The target is guanylate kinase from Cyclophyllidea, possibly a single domain of the protein.

Target sequence: MSSDTSVISKEEPQCQREVEKASHSKAVPLVICGPSGSGKSSIIERLLHRNPNVFKVCISHTTRQKRPNEIDGKDYIFVTKEEFQAAIKRNEFVEFAVFSGNYYGTSKEQMEKVIQEEKVCIFELDTQGVEQIRKTGINPICVFIRPRNYAILEKRLRTYSVESEEHILQRLAIAHHEMQYALDEEVFDKVVTNENLESAVREIEFFLQQDERLHHLFTESRTPSKPATKKHYQQ

Starting nanobody, numbered sequentially along the chain like the target: QVQLVESGGGLVQSGDSLRLSCTASGRIFSEADMGWYRQAPGKRRELVADITVYGRTNYADSVKGRFTISRDNTKDTVYLQMNSLKPEDTAVYYCNAFHKDYNVDYWGKGTQVTVSS

Predicted complex (target, then binder):
């Protein structure tokens, strides 16, 4: 039997893990997932509003045509299908998907820009995107947003969606699948029921403040940025 | 069904002011980003101003400093105060409500603003 320093190698992996823990004290991405109509975008907007120096949304690339109210580089990075496909071949995306014939994806470069600003990159992803990003070794914090119950989700979809009955039923079936997927504890670090937006947001904030990689980012918000009044609601 | 009703348009002279109002039916207002868009004949509809649920505003460069968007959540109403109007501001102005959780836009029927020289 080749006897060597294999015992030392096993000790070395433990030491190396401790060193890597110290070297990985950078902020990690936050993934917000949940069924259509669960309040993901409202929660993200509120997190950004309450914590403007902590979070930043990672801007996605898309092959979809820019809408009149959209700004290239702010809402999306608009590219051609050929450019997107080339970037896929170069392995430049953290995650990507196809919806209605168009590509959507978040580049490694965009995520790294947010991390270099010492901010938490927020991803709004479906379950397919969650699976992709978890396979990358990035090790994000994944939060699932759910409604109180399925009946409330259905009522809100029917109230606000302008889609056909067939499409509403498809969205509900997808929501059922996503709700079952969220039961897997290894996928999501936190499941939040969104009955009240402010409560859901505060629950997420509290959860994030307990993470060793993120705690220091929240302590900066204790420093007063200016004196006095709350009368400056609008800008 | 969500409905948006604009009012306050009209014919004015260059340099005048107008205030547009848009009232939303239903409960959409408390959950939506509100906005004003405009469309001149033969041109694409363009953003003029928008305001988030929490009051953050955004303006087209062509109207910055002249136009002010605001919202009154107690009246379910969004306003556009238009000062120092120019002939190039002539358009149909549309109220918009955007519900980001459903990715759905709602539109009013529009109100005409005409600015003569």
């Amino acid at each position: 039997m080749s006897s060597d320093t294999s015992v030392i190698s096993k000790e070395e992996p433990q030491c190396q893990r401790e060193v890597e823990k110290a070297s990985h004290s950078k902020a990690v991405p936050l993934v917000i997932c949940g069924p259509s109509g669960s309040g993901k975008s409202s929660i993200i907007e509120r997190l950004l509003h309450r914590n403007p120096n902590v979070f930043k949304v990672c801007i996605s690339h898309t092959t979809r045509q820019k809408r009149p109210n959209e700004i290239d580089g702010k809402d999306y990075i608009f590219v051609t299908k050929e450019e997107f496909q080339a970037a896929i071949k170069r392995n430049e995306f953290v995650e990507f998907a196809v919806f209605s014939g168009n590509y959507y994806g978040t580049s490694k470069e965009q995520m790294e820009k947010v991390i270099q600003e010492e901010k938490v990159c927020i991803f709004e992803l479906d379950t397919q995107g969650v699976e992709q990003i978890r396979k990358t070794g990035i090790n994000p914090i994944c939060v699932f947003i759910r409604p109180r119950n399925y009946a409330i989700l259905e009522k809100r979809l029917r109230t606000y969606s302008v889609e056909s009955e067939e499409h509403i039923l498809q969205r509900l079936a997808i929501a059922h699948h996503e709700m079952q997927y969220a039961l897997d504890e290894e996928v999501f670090d936190k499941v939040v029921t969104n009955e009240n937006l402010e409560s859901a947001v505060r629950e997420i904030e509290f959860f994030l403040q307990q993470d060793e990689r993120l705690h220091h980012l929240f302590t900066e918000s204790r420093t007063p940025s200016k004196p006095a009044t709350k009368k400056h609601y609008q800008q | 069904q969500v409905q948006l009703v604009e009012s306050g348009g009209g014919l004015v002279q260059s340099g005048d002011s107008l205030r547009l109002s848009c009232t939303a039916s239903g409960r959409i207002f408390s959950e939506a980003d509100m906005g004003w868009y405009r469309q001149a004949p033969g041109k694409r509809r363009e953003l003029v101003a928008d305001i988030t649920v929490y009051g953050r505003t955004n303006y087209a460069d062509s109207v910055k400093g002249r136009f002010t968007i605001s919202r009154d959540n107690t009246k379910d109403t969004v306003y556009l105060q238009m000062n120092s109007l120019k002939p190039e501001d002539t358009a149909v102005y549309y109220c918009n409500a955007f519900h980001k959780d459903y990715n759905v836009d709602y539109w009013g029927k529009g109100t005409q603003v005409t600015v003569s020289s």

All structures and binding outcomes here are computed predictions, not measurements.

The first round tries p.Glu31Arg and p.Asp33Tyr in CDR1 with p.Thr52Arg in CDR2; predicted binding rises sharply. Asp33 sits near the like-charged target Glu45, whereas Tyr33 rests against it and forms a hydrogen bond. Thr52 only grazes Glu45, but Arg52 hydrogen-bonds to the target's Asn69 backbone and forms a salt bridge with its Asp75, as binder Arg56 now does in the shifted pose. Position 31 gives up a salt bridge to target Arg156 and a hydrogen bond to Tyr160. Better charge matching probably outweighs such losses, though no mutation is isolated. This variant becomes the working design, the base for further mutations.

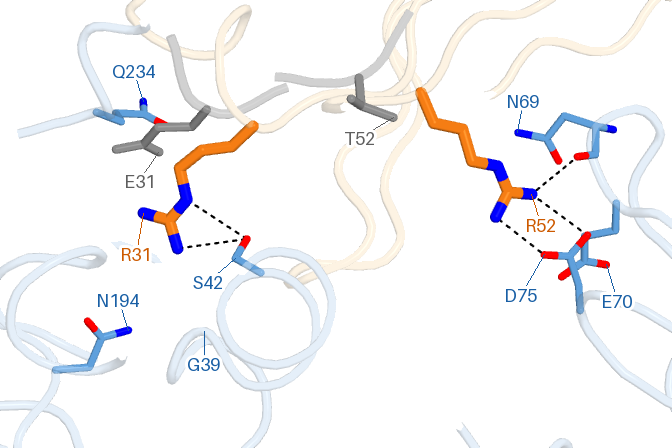
p.Glu31Arg and p.Thr52Arg with target Ser42, Asn69 and Asp75, showing old side chains in gray, new ones in orange and target residues in blue. Dashes in these pictures mark polar contacts in a single prediction; the description keeps to bonds found in a majority of the models.

Upon p.Asp50Gln and p.Arg56Gly in CDR2, the complex is predicted to form less readily. Gln50, like Asp50, only brushes the target loop around Asn69. Glycine removes Arg56's contact with target Lys74 and its salt bridge to Asp75, and binder Arg52 loses its backbone hydrogen bond. A looser hold on this loop is the likely cost, and neither mutation is kept.

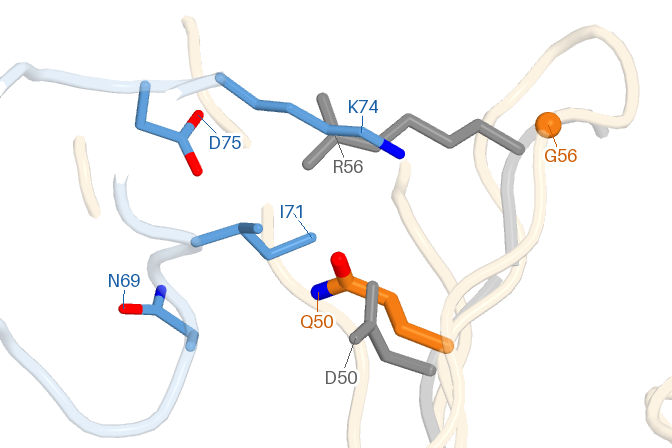
p.Arg56Gly and p.Asp50Gln with target Asn69, Ile71, Lys74 and Asp75.

Combining p.Arg27Gly in CDR1, p.Tyr54His in CDR2 and p.Asp101Leu in CDR3 strongly disfavors predicted binding, leaving no reliable pose. In the working design, Arg27 is peripheral, while Tyr54 lies against target Glu45, Arg46 and His49. Asp101 hydrogen-bonds to the backbone of target Ser41 and Ser42, and to the Ser42 side chain. Leucine's side chain cannot accept these bonds, a plausible contributor to the loss. The variant is dropped.

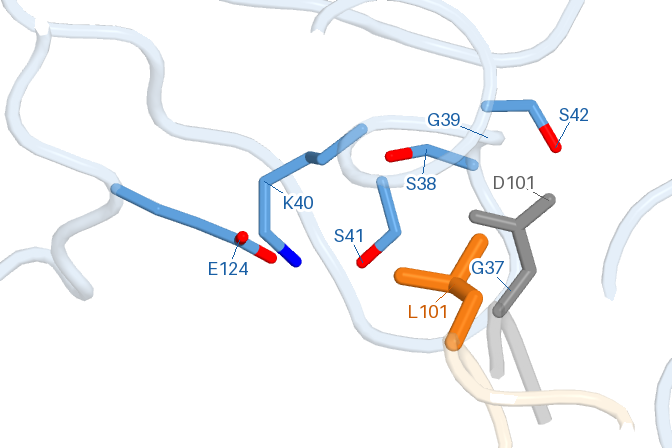
p.Asp101Leu, laid onto the working design's pose, with target Gly37 through Ser42.

The main point about p.Tyr33Thr in CDR1, with p.Val53Ile and p.Tyr54Phe in CDR2, is that the set greatly weakens the predicted interaction. The variant cannot be placed with confidence and is discarded. All three positions adjoin target Glu45, though Val53 hardly meets it. Threonine may be too short to replace Tyr33's hydrogen bond and ring contact, but this round cannot separate the causes.

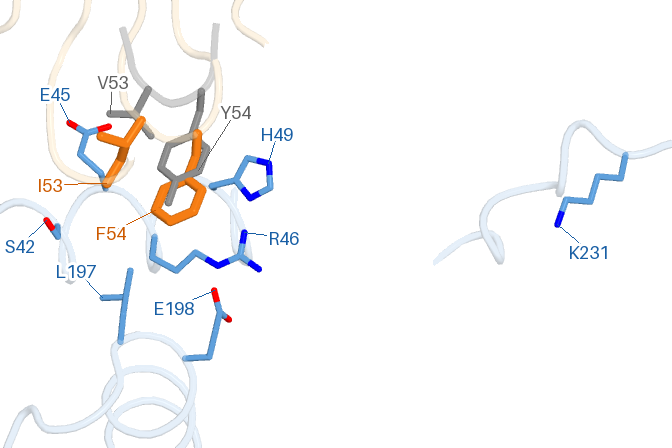
p.Tyr54Phe and p.Val53Ile with target Glu45, Arg46 and His49.

Where p.His99Ser and p.Tyr106Trp are made in CDR3, predicted affinity climbs. Position 99 has no lasting target contact before or after. Tyr106 hydrogen-bonds to the backbone of target Tyr160, whereas Trp106 lies against that residue. The broader aromatic surface may suit this site, although an indirect effect of Ser99 is possible. Both mutations join the working design.

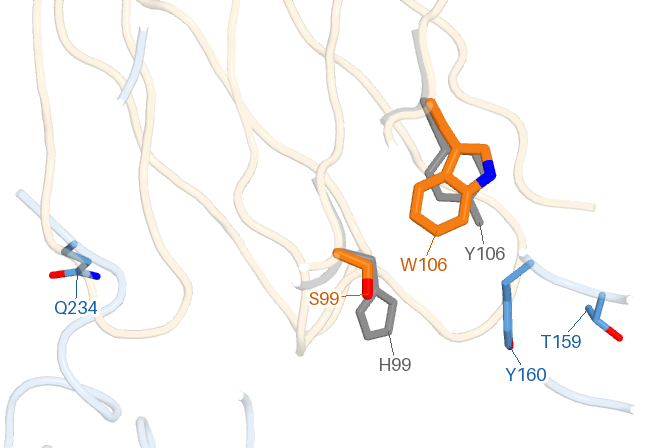
p.Tyr106Trp and p.His99Ser with target Thr159 and Tyr160.

The next round tries p.Arg31Gln in CDR1 and p.Val53Phe in CDR2; modelled binding drops steeply. Arg31, which in the working design now leans on target Leu197, gives way to a glutamine with no persistent contact. Phe53 presses against target Ser42 and Glu45, and binder Asp101 trades its hydrogen bonds to Ser42 for ones to Ser36 and Ser41. The bulky ring may displace CDR3, and a new salt bridge from binder Lys100 to target Glu124 does not compensate. The pair is set aside.

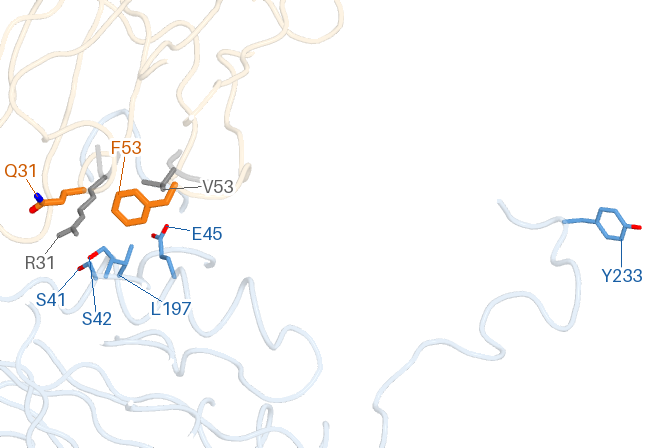
p.Val53Phe and p.Arg31Gln with target Ser41, Ser42, Glu45 and Leu197.

Upon p.Ile51Ala and p.Val53Pro in CDR2 and p.Phe98Leu in CDR3, the complex is predicted to form far less readily, with no dependable pose. Phe98 rests on target Arg67, and leucine lacks the aromatic face that suits an arginine. Ile51 and Val53 make little or no target contact, so any effect there may come through CDR2's shape. None is retained.

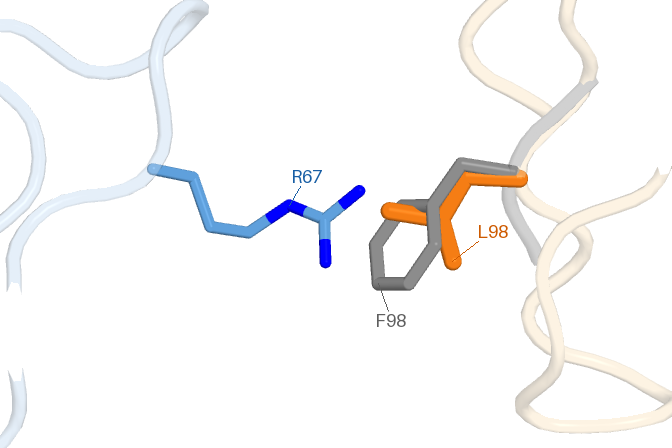
p.Phe98Leu, laid onto the working design's pose, with target Arg67.

Introducing p.Arg31Glu, p.Val53Ile and p.Trp106Tyr, one in each CDR, disfavors predicted binding. Glu31 loses the contact with target Leu197 without recovering its original salt bridge to Arg156. Tyr106 returns to hydrogen bonding with the target's Tyr160 backbone instead of lying against the residue, and Ile53, like valine, only skims Glu45. The result is consistent with a benefit from Arg31, Trp106 or both, and both stay.

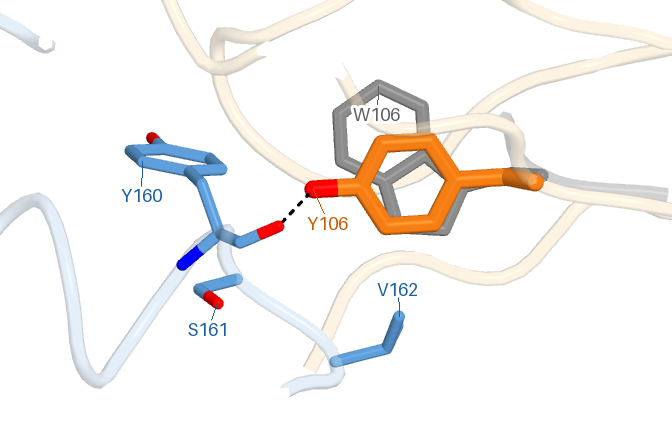
p.Trp106Tyr with target Tyr160, Ser161 and Val162.

The notable effect of p.Asp50Ser in CDR2, with p.Phe98Tyr and p.Asp101Glu in CDR3, is a much weaker predicted interaction. Ser50 loosens the contact with target Asn69, while Tyr98 stays on Arg67. Glu101 hydrogen-bonds to the backbone of target Gly37, Ser38, Gly39 and Ser41 but loses Ser42, and binder Lys100 leaves Ser41. The longer acid may seat CDR3 differently, suggesting that charge alone is insufficient here. The working design stands.

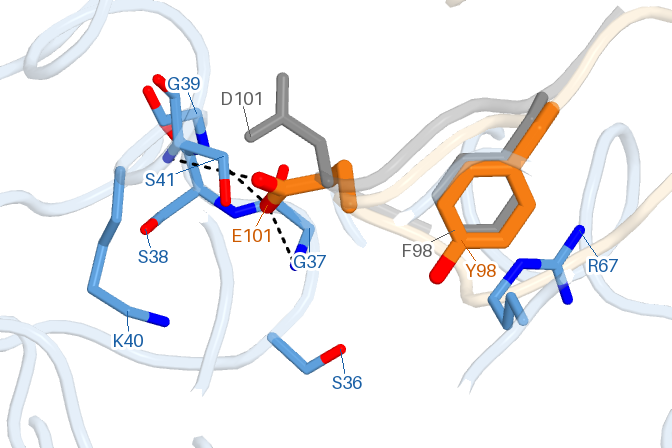
p.Asp101Glu and p.Phe98Tyr with target Ser36 through Ser41 and Arg67.

Where p.Tyr102Phe and p.Asp105Glu are made in CDR3, predicted affinity falls markedly. Phe102 keeps tyrosine's contacts with target Gly37, Arg156, Leu157 and Tyr160 and adds a hydrogen bond to Arg171 through its own backbone. Glu105 loses Asp105's salt bridge to target Arg67, and binder Arg56 leaves Lys74. The lost bridge is the more evident cause, and the pair is not adopted.

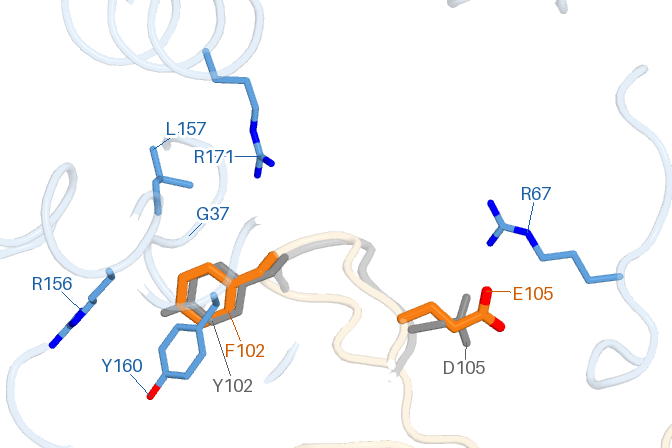
p.Tyr102Phe and p.Asp105Glu with target Arg67, Arg156, Tyr160 and Arg171.

Another round tries p.Tyr54Lys in CDR2 with p.Asp105Glu in CDR3; binding drops heavily in the model, and no credible pose emerges. Lysine replaces the ring lying on target Glu45, Arg46 and His49 with a flexible positive chain that Arg46 may repel. Glu105 again puts the salt bridge to target Arg67 at risk. Neither is carried forward.

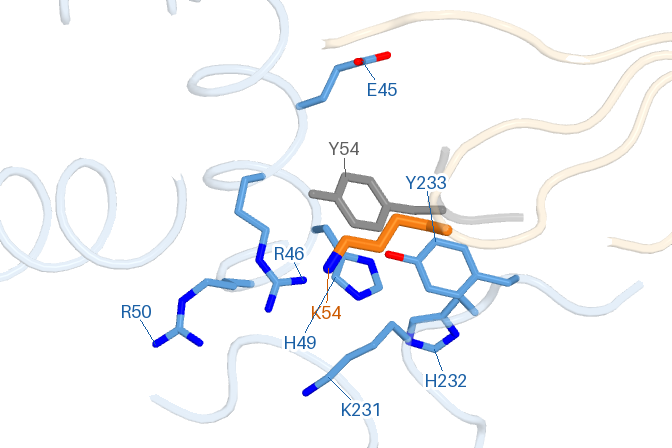
p.Tyr54Lys, laid onto the working design's pose, with target Glu45, Arg46 and His49.

Upon p.Arg27Ile, p.Tyr54Glu and p.Asp101Asn, spanning all three CDRs, the complex is predicted to form much less readily, and its pose is unresolved. Arg27 has little contact to lose, but Glu54 would put an acid near target Glu45 in place of a ring. Asn101 keeps aspartate's size without its charge, which may weaken the bonds to the target's Ser41 and Ser42 backbone. The variant is dropped.

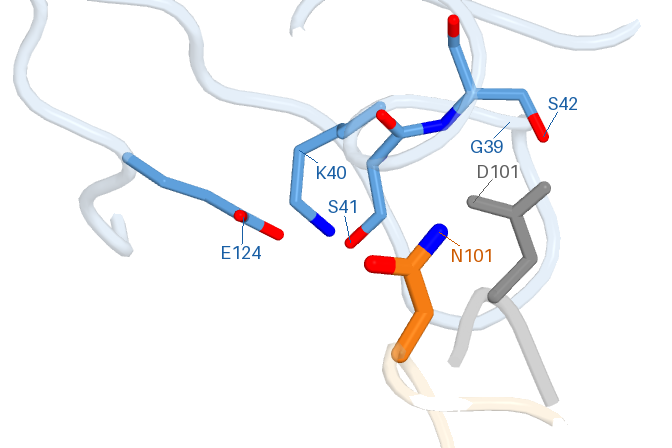
p.Asp101Asn, laid onto the working design's pose, with target Gly39 through Ser42.

Placing p.Arg31Lys in CDR1 with p.Lys100Ser and p.Asp101Ala in CDR3 strongly disfavors predicted binding and yields no trustworthy pose. The original residues meet target Leu197, Ser41 and the Gly37 to Ser42 stretch, respectively. Lys31 preserves the charge, so the shortened CDR3 side chains are likelier causes, particularly alanine, which has no hydrogen-bonding group. The working design is unchanged.

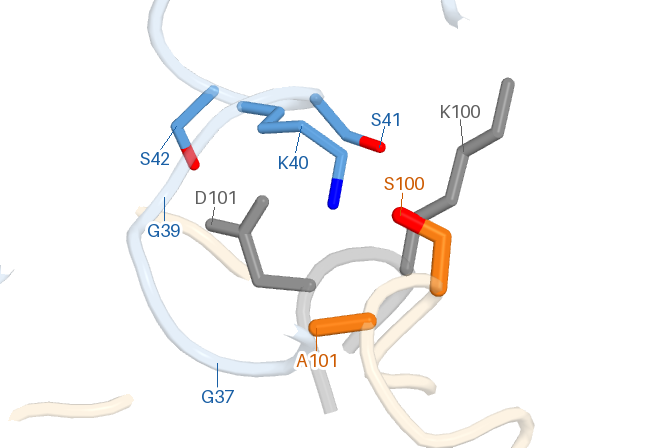
p.Asp101Ala and p.Lys100Ser, laid onto the working design's pose, with target Gly37, Gly39, Ser41 and Ser42.

The finding for p.Tyr54Phe in CDR2 with p.Tyr102Asp in CDR3 is that the pair leaves the predicted interaction about the same. Phe54 keeps the contacts with target Glu45, Arg46 and His49, so the hydroxyl appears dispensable. Asp102 exchanges broad ring contact for a salt bridge to target Arg156, while binder Val104 moves against Tyr160. Opposing effects could cancel, but the result points to Thr33, rather than Phe54, in the fourth round's loss, especially as Ile53 allows a pose elsewhere. With no gain, the pair is not kept.

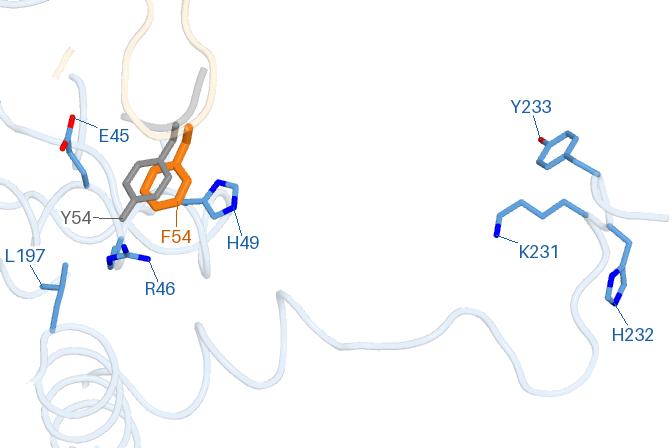
p.Tyr54Phe with target Glu45, Arg46 and His49.

Where p.Arg52Asn in CDR2 and p.Asp105Asn in CDR3 are made, predicted affinity slips a long way, and the pose becomes uncertain. Neutral amides cannot reproduce the salt bridges from Arg52 to target Asp75 or from Asp105 to target Arg67. Either loss could explain the result, and both charged residues remain.

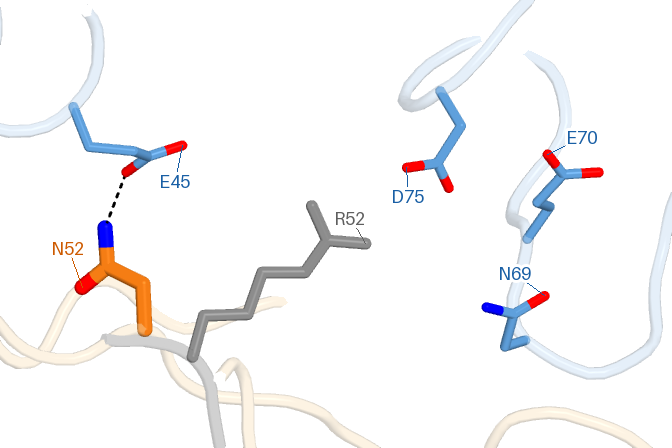
p.Arg52Asn with target Asn69, Glu70 and Asp75.

A further round tries p.Tyr54Trp in CDR2 and p.Asp101Gly in CDR3; computed binding drops sharply, with no convincing pose. Tryptophan may be too large for Tyr54's place on the target helix bearing Arg46 and His49. Glycine removes the carboxylate that binds target Ser41 and Ser42, which could account for the loss by itself. The variant is discarded.

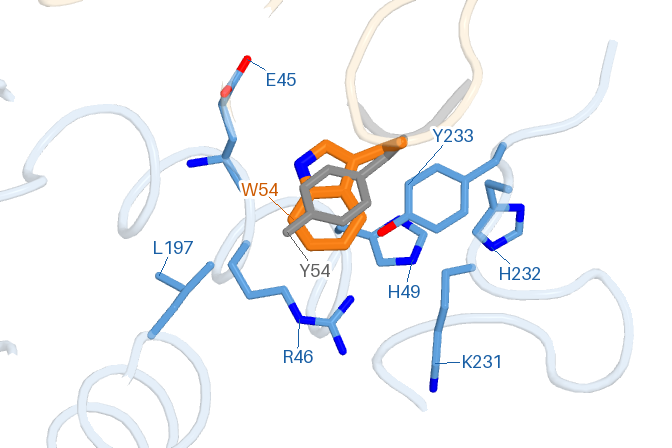
p.Tyr54Trp, laid onto the working design's pose, with target Glu45, Arg46 and His49.

The best design overall is the working design from the fifth round, carrying p.Glu31Arg, p.Asp33Tyr, p.Thr52Arg, p.His99Ser and p.Tyr106Trp. It is predicted to bind far better than the starting nanobody, with moderate confidence in the modelled interface.

Final sequence: QVQLVESGGGLVQSGDSLRLSCTASGRIFSRAYMGWYRQAPGKRRELVADIRVYGRTNYADSVKGRFTISRDNTKDTVYLQMNSLKPEDTAVYYCNAFSKDYNVDWWGKGTQVTVSS

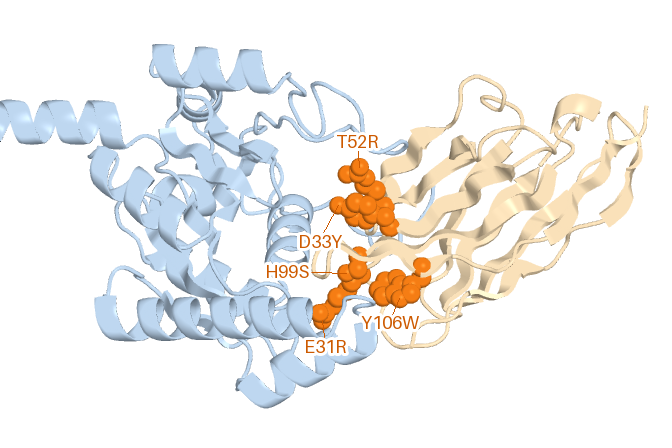
The whole final complex, with the target in pale blue, the binder in pale orange and side chains that differ from the start as orange spheres.

Because mutations are always combined, the preferences at individual positions are inferences. The predictions favor aspartate at binder position 101, where target Gly37 to Ser42 runs from a loop into a helix and offers backbone amides to a short acid. Every variant replacing it fares far worse. Along that helix, they favor Tyr33 against target Glu45 and a tyrosine or phenylalanine ring at binder position 54 over Arg46 and His49.

On the target loop from Arg67 to Asp75, the predictions favor complementary charges: binder Arg52 and Arg56 for Asp75, and binder Asp105 for Arg67, with Phe98 alongside and Asp50 against target Asn69. They also favor Trp106, introduced together with Ser99, on target Tyr160, and Arg31 beside target Leu197. Binder position 102 appears more permissive, accepting either tyrosine's ring or an aspartate paired with target Arg156.

The predictions argue against placing an acid beside target Glu45, adding bulk or proline at binder position 53, removing the arginines that reach target Asp75, and lengthening or neutralizing binder Asp101 or Asp105.